Client: The target is a UBC core domain-containing protein from Prymnesiophyceae, and the binder is an 82-residue minibinder.

Target: MSAAEERLRNERKAWRKDRPDGFIAKPASKSDGTNDLFKWELKIPAKIGSVWAPGLFSATMTFESNYPERPPAVSFHKIDGQVLFHPNIYPNGGVCLSIINPPESSHGYGKGGTWKPDITIKKVLLALQTFLDEPNVNSPAQQEAYRVYVNDRAEYDRRVKGQVALVERSSLAF

Starting design: MTEEEATRRRIRMYRRESIRLMKELIANFPKLSPANQERLILLIARFQYYEKNKGKMSEDDQANYLMEIAVHLKYILYDLLQ

The two are predicted to dock like this:
């Protein structure tokens, strides 16, 4: 049993005892029916009163074999075949957020990430919820979303509400 | 408290909360937007599905299913109170 596996088992136990309202985070099921501790399926609720409400957003969190020395990676799932419309989400769905980037990483502005090994999965998920409402204009990852956010906030909000409507439609399935 | 006991507590809590929120929103149905009226009807149907099918669901799935219902009901209540 690796140190990463031991840490992830402890994180799962801690999460199950103290989950924030509206969040889902659990290991993915492998094809043989067992759990993959290195790949978690997430659901992130929008904050109450947010332009993203009432969306619940699916994402995948993956861990390297040397976790927690390396941060997890997070990717939001596509909605109706399209990447989630957000300035700090790469076209492939990957999340650009300092709390999940290592200090040695470079973002072209001379600033490294703020990942620390004691950061919990719960803290990352809470940060992802805030991330939806608080784009970082210094870390553009999706050009069109960034440009709209900076130049036309009313249009940005309209585009976000359109994404939320699509998420609602897919969440109506039993 | 064990993990199983914590999960059963979540099931009871979200079930109770969903019922309370549904009652409050039904009592205020004419004040809801047309979109929120449709959402409420759907959430009531999802709660009825849960009650009928919970025996086929793991306790973890039960808790998460009820939590999603409660969360969506809270979004509707927030809109009503604006």
């Amino acid at each position: 049993m690796s140190a990463a596996e031991e840490r992830l088992r402890n994180e799962r136990k801690a999460w199950r005892k103290d989950r924030p309202d509206g969040f889902i985070a659990k290991p993915a099921s492998k094809s043989d029916g067992t759990n993959d501790l290195f790949k978690w399926e997430l659901k992130i609720p929008a904050k109450i009163g947010s332009v993203w409400a009432p969306g619940l957003f699916s994402a995948t969190m993956t861990f390297e074999s040397n976790y927690p020395e390396r941060p997890p990676a997070v990717s939001f799932h596509k909605i109706d075949g399209q990447v989630l419309f957000h300035p700090n989400i790469y076209p492939n769905g990957g999340v650009c957020l300092s709390i999940i980037n290592p200090p040695e990483s470079s973002h072209g502005y001379g600033k490294g990430g703020t990942w620390k090994p004691d950061i919990t999965i719960k803290k990352v998920l809470l940060a992802l919820q805030t991330f939806l409402d608080e784009p970082n204009v210094n870390s553009p990852a999706q050009q069109e979303a960034y440009r709209v956010y900076v130049n036309d906030r009313a249009e940005y909000d309209r585009r976000v509400k359109g994404q939320v409507a699509l998420v609602e439609r897919s969440s109506l399935a039993f | 408290m064990t993990e199983e006991e914590a999960t059963r507590r979540r099931i009871r809590m979200y079930r109770r909360e969903s019922i309370r929120l549904m009652k409050e929103l039904i009592a205020n149905f004419p004040k809801l937007s047309p979109a929120n009226q449709e959402r409420l009807i759907l959430l009531i149907a999802r709660f009825q599905y849960y009650e009928k099918n919970k025996g086929k669901m793991s306790e973890d799935d039960q808790a998460n299913y009820l939590m999603e219902i409660a969360v969506h009901l809270k979004y509707i209540l927030y809109d009503l109170l604006q």

How does the binder sit?

Consultant: All structures and binding effects here are computed, and none has been tested experimentally. The binder uses three helices. Helix 1 faces the target's charged stretch from Arg16 to Asp21. Helix 2 meets the target's C-terminal end, around Glu168, Leu172 and Phe174. Helix 3 runs from the target's Arg16 across strand residues Ile24, Lys43 and Leu56 to the loop spanning Ala46 to Pro54. Each mutant is compared with the parent sequence, meaning the best design so far.

Client: What does p.Tyr14Gln + p.Arg46Thr do?

Consultant: It scores far below the starting design, with no reliable binding pose. In the parent, Tyr14 on helix 1 hydrogen-bonds to the target's Asp21. Arg46 on helix 2 lies against the target's Leu172 and Phe174 and hydrogen-bonds to the backbone of Ser171 and Leu172. Both replacements are shorter, but their effects cannot be separated here.

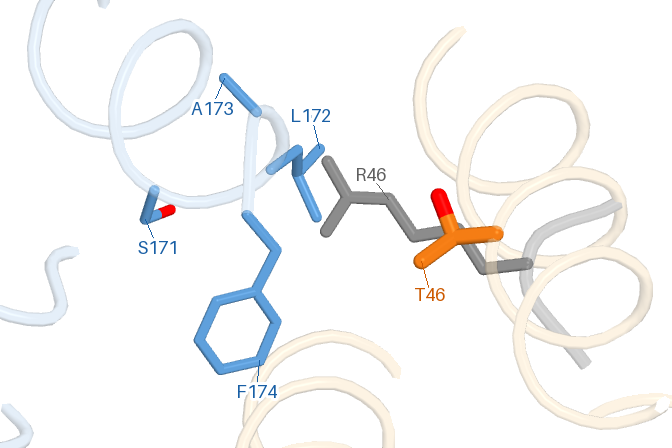
p.Arg46Thr beside target Ser171, Leu172, Ala173 and Phe174, with the old side chain gray, the new one orange and target residues blue. Dashes in these pictures mark polar contacts in a single prediction; the text goes by what most predictions agree on, which may be fewer bonds.

Client: And p.Arg46Val alone?

Consultant: That is predicted to be strongly deleterious, again without a dependable pose. Valine is hydrophobic, but it probably lacks the reach for the target's tail, and its side chain cannot donate hydrogen bonds.

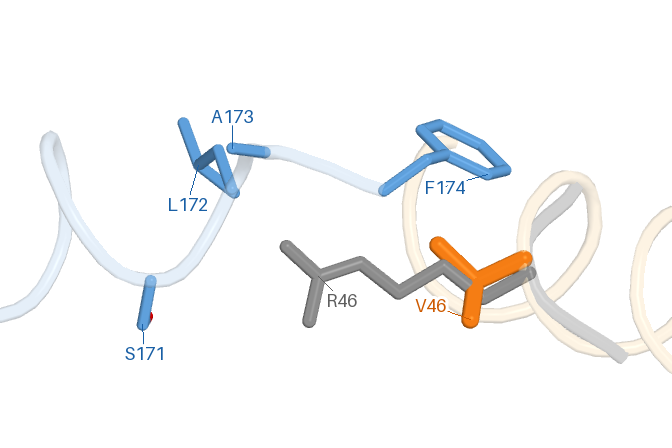
p.Arg46Val laid onto the earlier design's pose, near target Ser171, Leu172, Ala173 and Phe174.

Client: What about p.Arg46Lys?

Consultant: This mutant is predicted to bind better and becomes the parent sequence. Lysine still rests on the target's Leu172 and Phe174, while its hydrogen bond goes to the backbone of Ala173. The site seems to suit a long chain with a positive tip, and lysine's slimmer end may fit more easily.

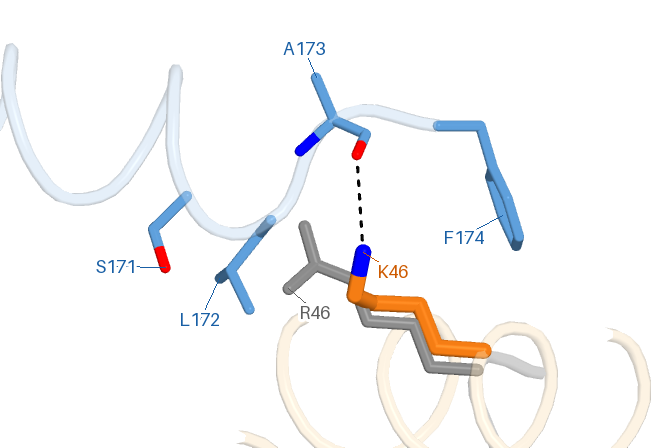
p.Arg46Lys with target Ser171, Leu172, Ala173 and Phe174.

Client: How does p.Met67Phe + p.Tyr75Arg fare?

Consultant: It scores far below the parent, and the model finds no convincing pose. Both swaps are on helix 3. Met67 normally covers the target's Gly22 and Ile24, while Tyr75 sits against Ile48, Ala53 and Pro54 and hydrogen-bonds to the backbone of target Ala46. A rigid ring may crowd the first site, and a charge may suit the second poorly.

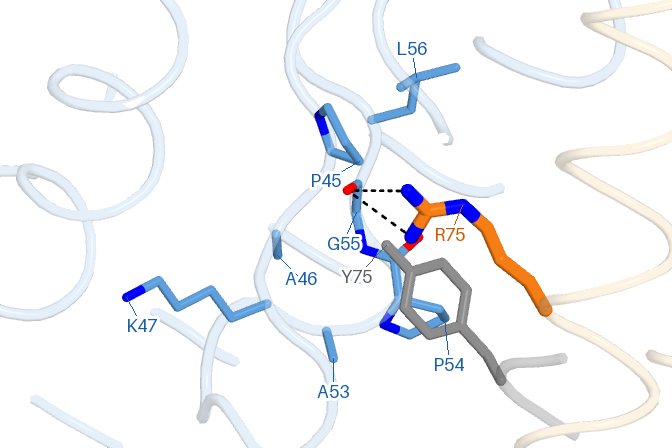
p.Tyr75Arg near target Pro45, Ala46, Lys47 and Ala53 to Leu56.

Client: And p.Asp60Lys + p.Met67Phe?

Consultant: The pair is predicted to bind much worse, with its placement uncertain. The parent's Asp60, on helix 3, forms salt bridges with the target's Arg16 and Arg19, so lysine would replace attraction with repulsion. Phe67 could also contribute, and neither swap is isolated.

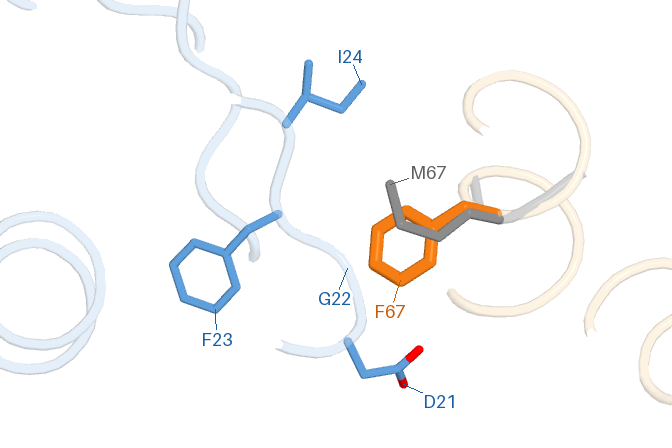
p.Met67Phe laid onto the earlier design's pose, near target Asp21, Gly22, Phe23 and Ile24.

Client: What happens with p.Thr7Val + p.Ala63Leu?

Consultant: This mutant scores above the parent, and both swaps carry forward. On helix 1, Val7 trades threonine's hydrogen bond to target Arg16 for packing against it. On helix 3, Leu63 reaches target Arg19, where alanine had no lasting contact. Arginine's carbon stem offers a nonpolar surface, which may explain the gain, though the credit cannot be divided.

Elsewhere, the binder's Glu3 settles against target Lys13 and Lys17, and Glu4 pairs with Arg16. The binder's Arg10 no longer holds its charge close to Arg19, while Lys74 loses its salt bridge to target Asp21.

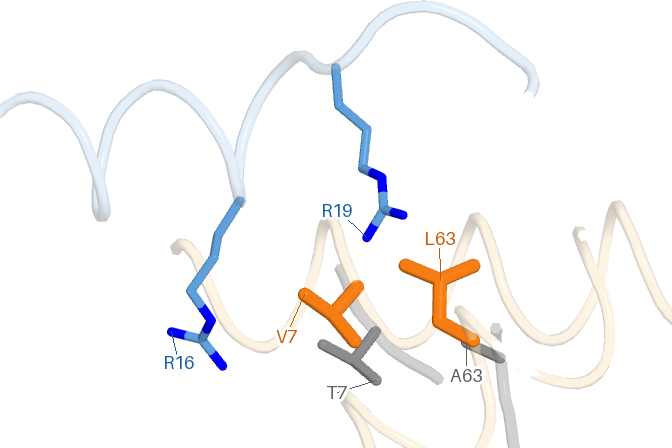
p.Thr7Val + p.Ala63Leu with target Arg16 and Arg19.

Client: Does p.Met1Gln matter?

Consultant: It is predicted to be neutral, so the parent stays. Either residue at the binder's N-terminus only grazes the target's Lys17.

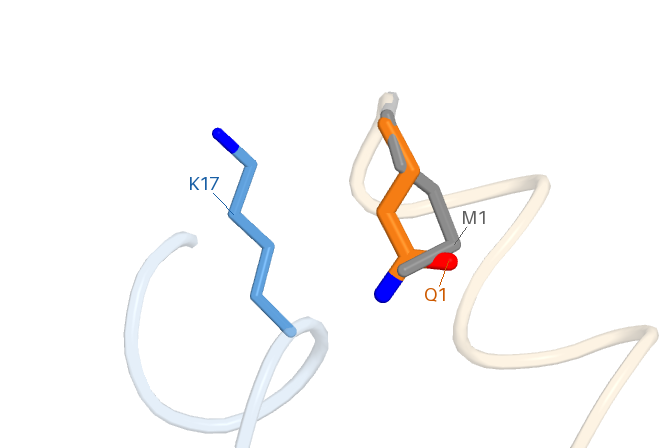
p.Met1Gln near target Lys17.

Client: What about p.Gln48Glu?

Consultant: The mutant scores level with the parent and is not kept. This helix 2 position has no consistent contact with the target, with or without the charge.

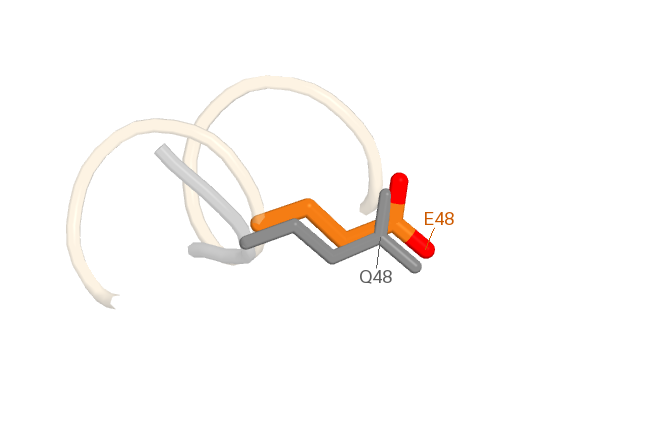
p.Gln48Glu, with no target residue close enough to draw.

Client: And p.Leu81Asn?

Consultant: Predicted binding is essentially unchanged, and Leu81 stays. Neither side chain engages the target steadily from this end of helix 3.

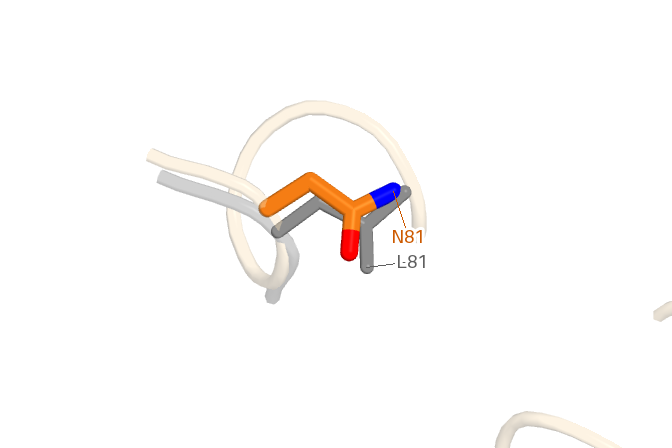
p.Leu81Asn, with no target residue near enough to show.

Client: How does p.Asp60Ala do?

Consultant: It is predicted to be strongly deleterious, and no trustworthy pose emerges. In the current parent, Asp60 bridges the target's Arg12 and Arg16. Alanine adds neither bulk nor repulsion, which suggests that the negative charge itself matters here.

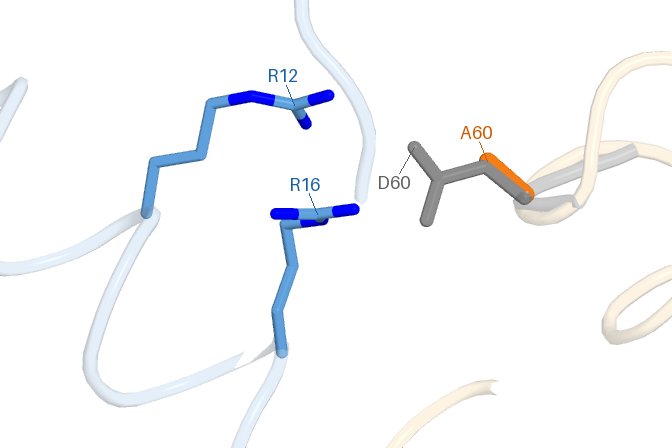
p.Asp60Ala laid onto the earlier design's pose, near target Arg12 and Arg16.

Client: What of p.Ala45Gly?

Consultant: It scores about the same, so the parent is retained. On helix 2, Ala45 leans on the target's Phe174, which glycine only brushes. The binder's Tyr49 also loses Phe174, but Leu42 gains contact with target Leu172, perhaps compensating.

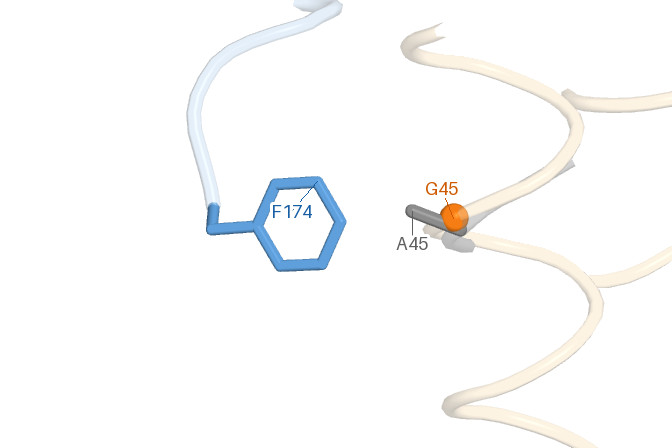
p.Ala45Gly beside target Phe174.

Client: And p.Leu63Phe?

Consultant: This swap is predicted to bind much worse. Phenylalanine still lies on the target's Arg19, but the binder's Arg10 loses its packing there and its salt bridge to target Asp18. New bridges from Asp60 to target Arg19 and from Lys74 to target Asp21 do not make up for it. The ring may be too bulky for its surroundings.

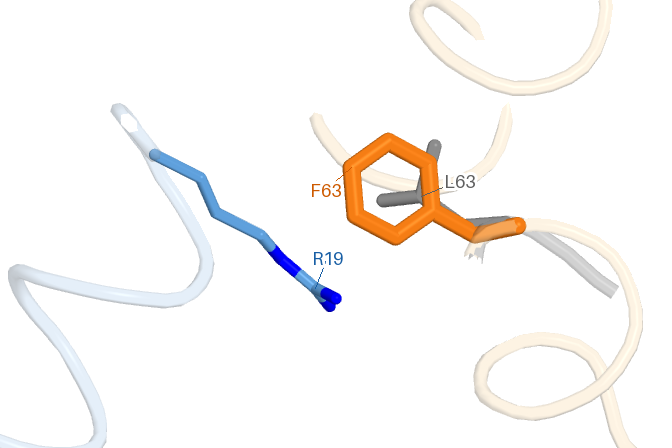
p.Leu63Phe beside target Arg19.

Client: What does p.Tyr75Arg do by itself?

Consultant: It scores far below the parent. Arginine keeps the hydrogen bond to the backbone of target Ala46 and still touches Ile48 and Pro54, but loses Ala53. The binder's Glu68 and His72 come off target Ile24 and Leu56, respectively, and Arg10 loses Asp18. I infer that tyrosine's flat ring helps seat helix 3 in a way the hydrogen bond alone cannot.

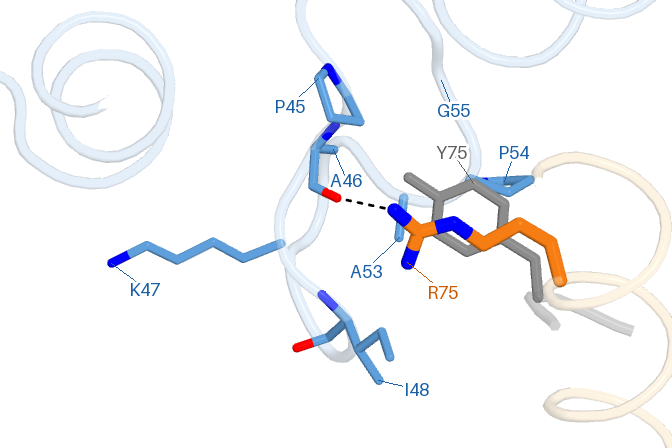
p.Tyr75Arg with target Pro45 to Ile48 and Ala53 to Gly55.

Client: How about p.Met67Val?

Consultant: It is predicted to be beneficial and joins the parent sequence. Methionine touches the target's Arg19, Gly22, Phe23 and Ile24, whereas valine keeps only Gly22 and Ile24. The binder's Val71 now reaches Gly22 too, although Arg10 loses a salt bridge to target Asp21. A compact side chain may let the helix settle closer, which would also fit the poor results for both Phe67 mutants.

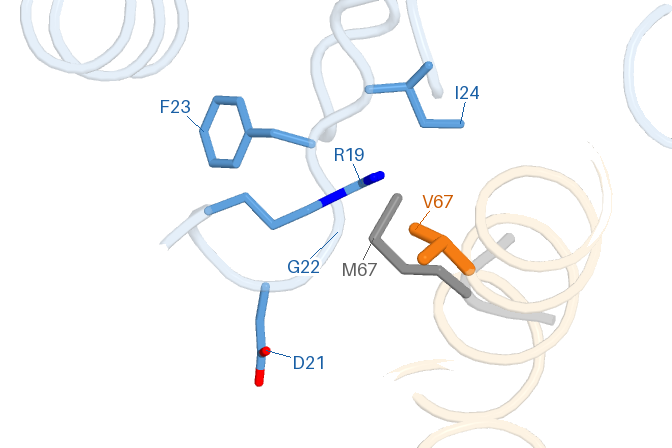
p.Met67Val with target Arg19 and Asp21 to Ile24.

Client: What is the result for p.Ala6Arg + p.Val7Gln?

Consultant: Together they are predicted to be strongly deleterious. Arg6 touches the target's Lys17, as alanine does, but brings a like charge, and Gln7 hardly meets Arg16, on which valine rests. The binder's Glu3 loses target Lys13 and Lys17, and Glu4 loses its bridge to Arg16. Either swap could be loosening helix 1.

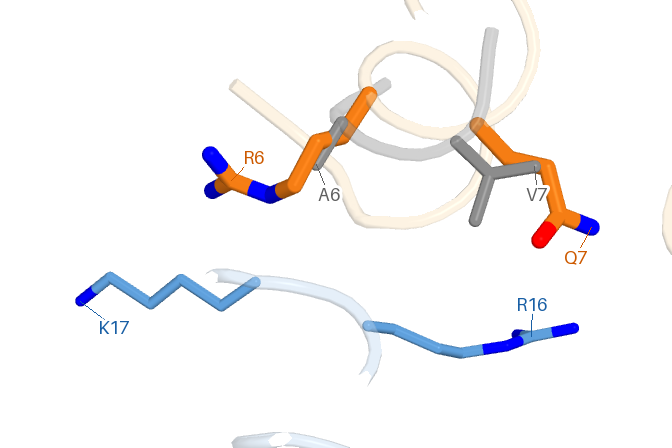
p.Ala6Arg + p.Val7Gln with target Arg16 and Lys17.

Client: And p.Lys46Arg + p.Tyr75Arg?

Consultant: This mutant scores below the parent. Arg46 keeps the target's Phe174, loses its packing on Leu172 and hydrogen-bonds to the backbone of Ser171 instead of Ala173. Arg75 leaves target Ala46, Ile48 and Ala53, lying on Pro54 and Gly55 and bonding to the Pro54 backbone. The binder's His72 and Tyr78 lose target Leu56 and Gly49, respectively. The drop is smaller than for p.Tyr75Arg alone, but the parent differs, and the contacts do not explain the gap.

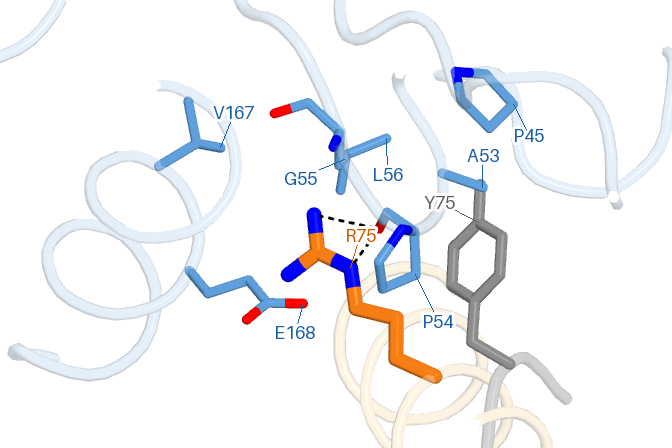
p.Tyr75Arg near target Pro45, Ala53 to Leu56, Val167 and Glu168.

Client: What about p.Tyr14Phe + p.Asn64Ser?

Consultant: The pair is predicted to bind far worse. Phe14 touches the target's Asp21 but lacks the hydroxyl that bonds to it. Ser64, on helix 3, keeps target Ile24 but loses asparagine's hydrogen bond to Arg19. The binder's Arg10 gains a salt bridge to Asp21, apparently too little to compensate. Either lost hydrogen bond, or both, may be responsible.

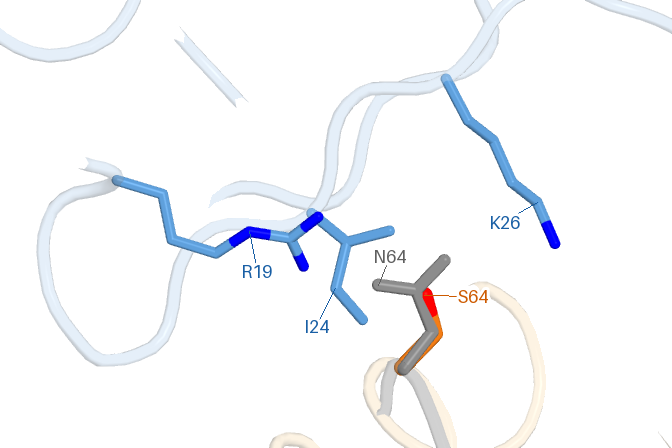
p.Asn64Ser with target Arg19, Ile24 and Lys26.

Client: And p.Asp60Trp + p.Tyr75Val?

Consultant: It scores far below the parent and yields no reliable pose. Tryptophan cannot form Asp60's salt bridges to target Arg12 and Arg16. Valine lacks Tyr75's hydroxyl and is probably too short to cover target Ile48, Ala53 and Pro54. Their separate effects are unknown.

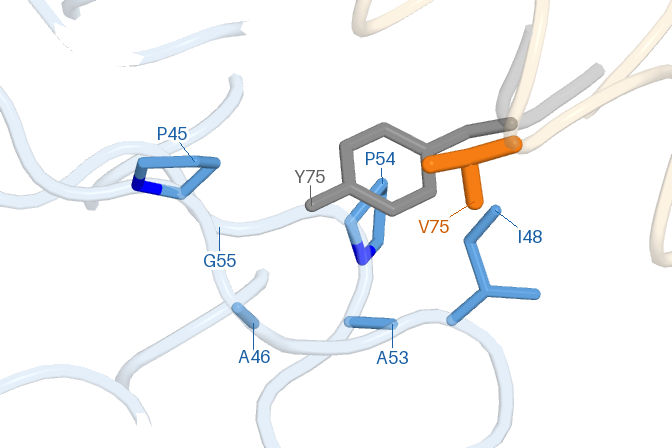
p.Tyr75Val near target Pro45, Ala46, Ile48 and Ala53 to Gly55.

Client: Which design comes out best overall?

Consultant: The one carrying p.Thr7Val + p.Arg46Lys + p.Ala63Leu + p.Met67Val. It scores far above the starting design, and its interface is predicted with confidence.

Final design: MTEEEAVRRRIRMYRRESIRLMKELIANFPKLSPANQERLILLIAKFQYYEKNKGKMSEDDQLNYLVEIAVHLKYILYDLLQ

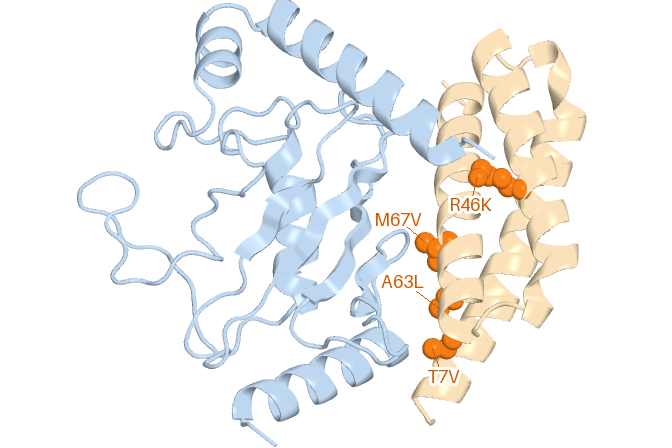
The whole final complex, with the target pale blue, the binder pale orange and side chains that differ from the start as orange spheres.

Client: So what does this target want from a binder?

Consultant: At the target's basic patch, the predictions favor a negative charge at binder position 60, facing Arg12 and Arg16, supported by Glu3 and Glu4. They also favor modest aliphatic side chains against the arginines, with Val7 and Leu63 supported as a pair.

At the target's tail, they favor a long, positive residue at binder position 46, preferably lysine, lying on Leu172 and Phe174 and bonding to the backbone. Along helix 3, they favor compact valine at 67 over target Gly22 and Ile24, and tyrosine at 75 against Ile48, Ala53 and Pro54. The binder's Tyr14 and Asn64 look worth keeping as hydrogen-bond partners, though the evidence comes from combined swaps.

The predictions argue against short side chains at binder position 46, losing the acid at 60, phenylalanine at 63 and arginine at 75. Less certainly, they disfavor a ring at 67 and arginine at 6 together with glutamine at 7. Positions 1, 45, 48 and 81 tolerate the swaps tried, with no predicted gain.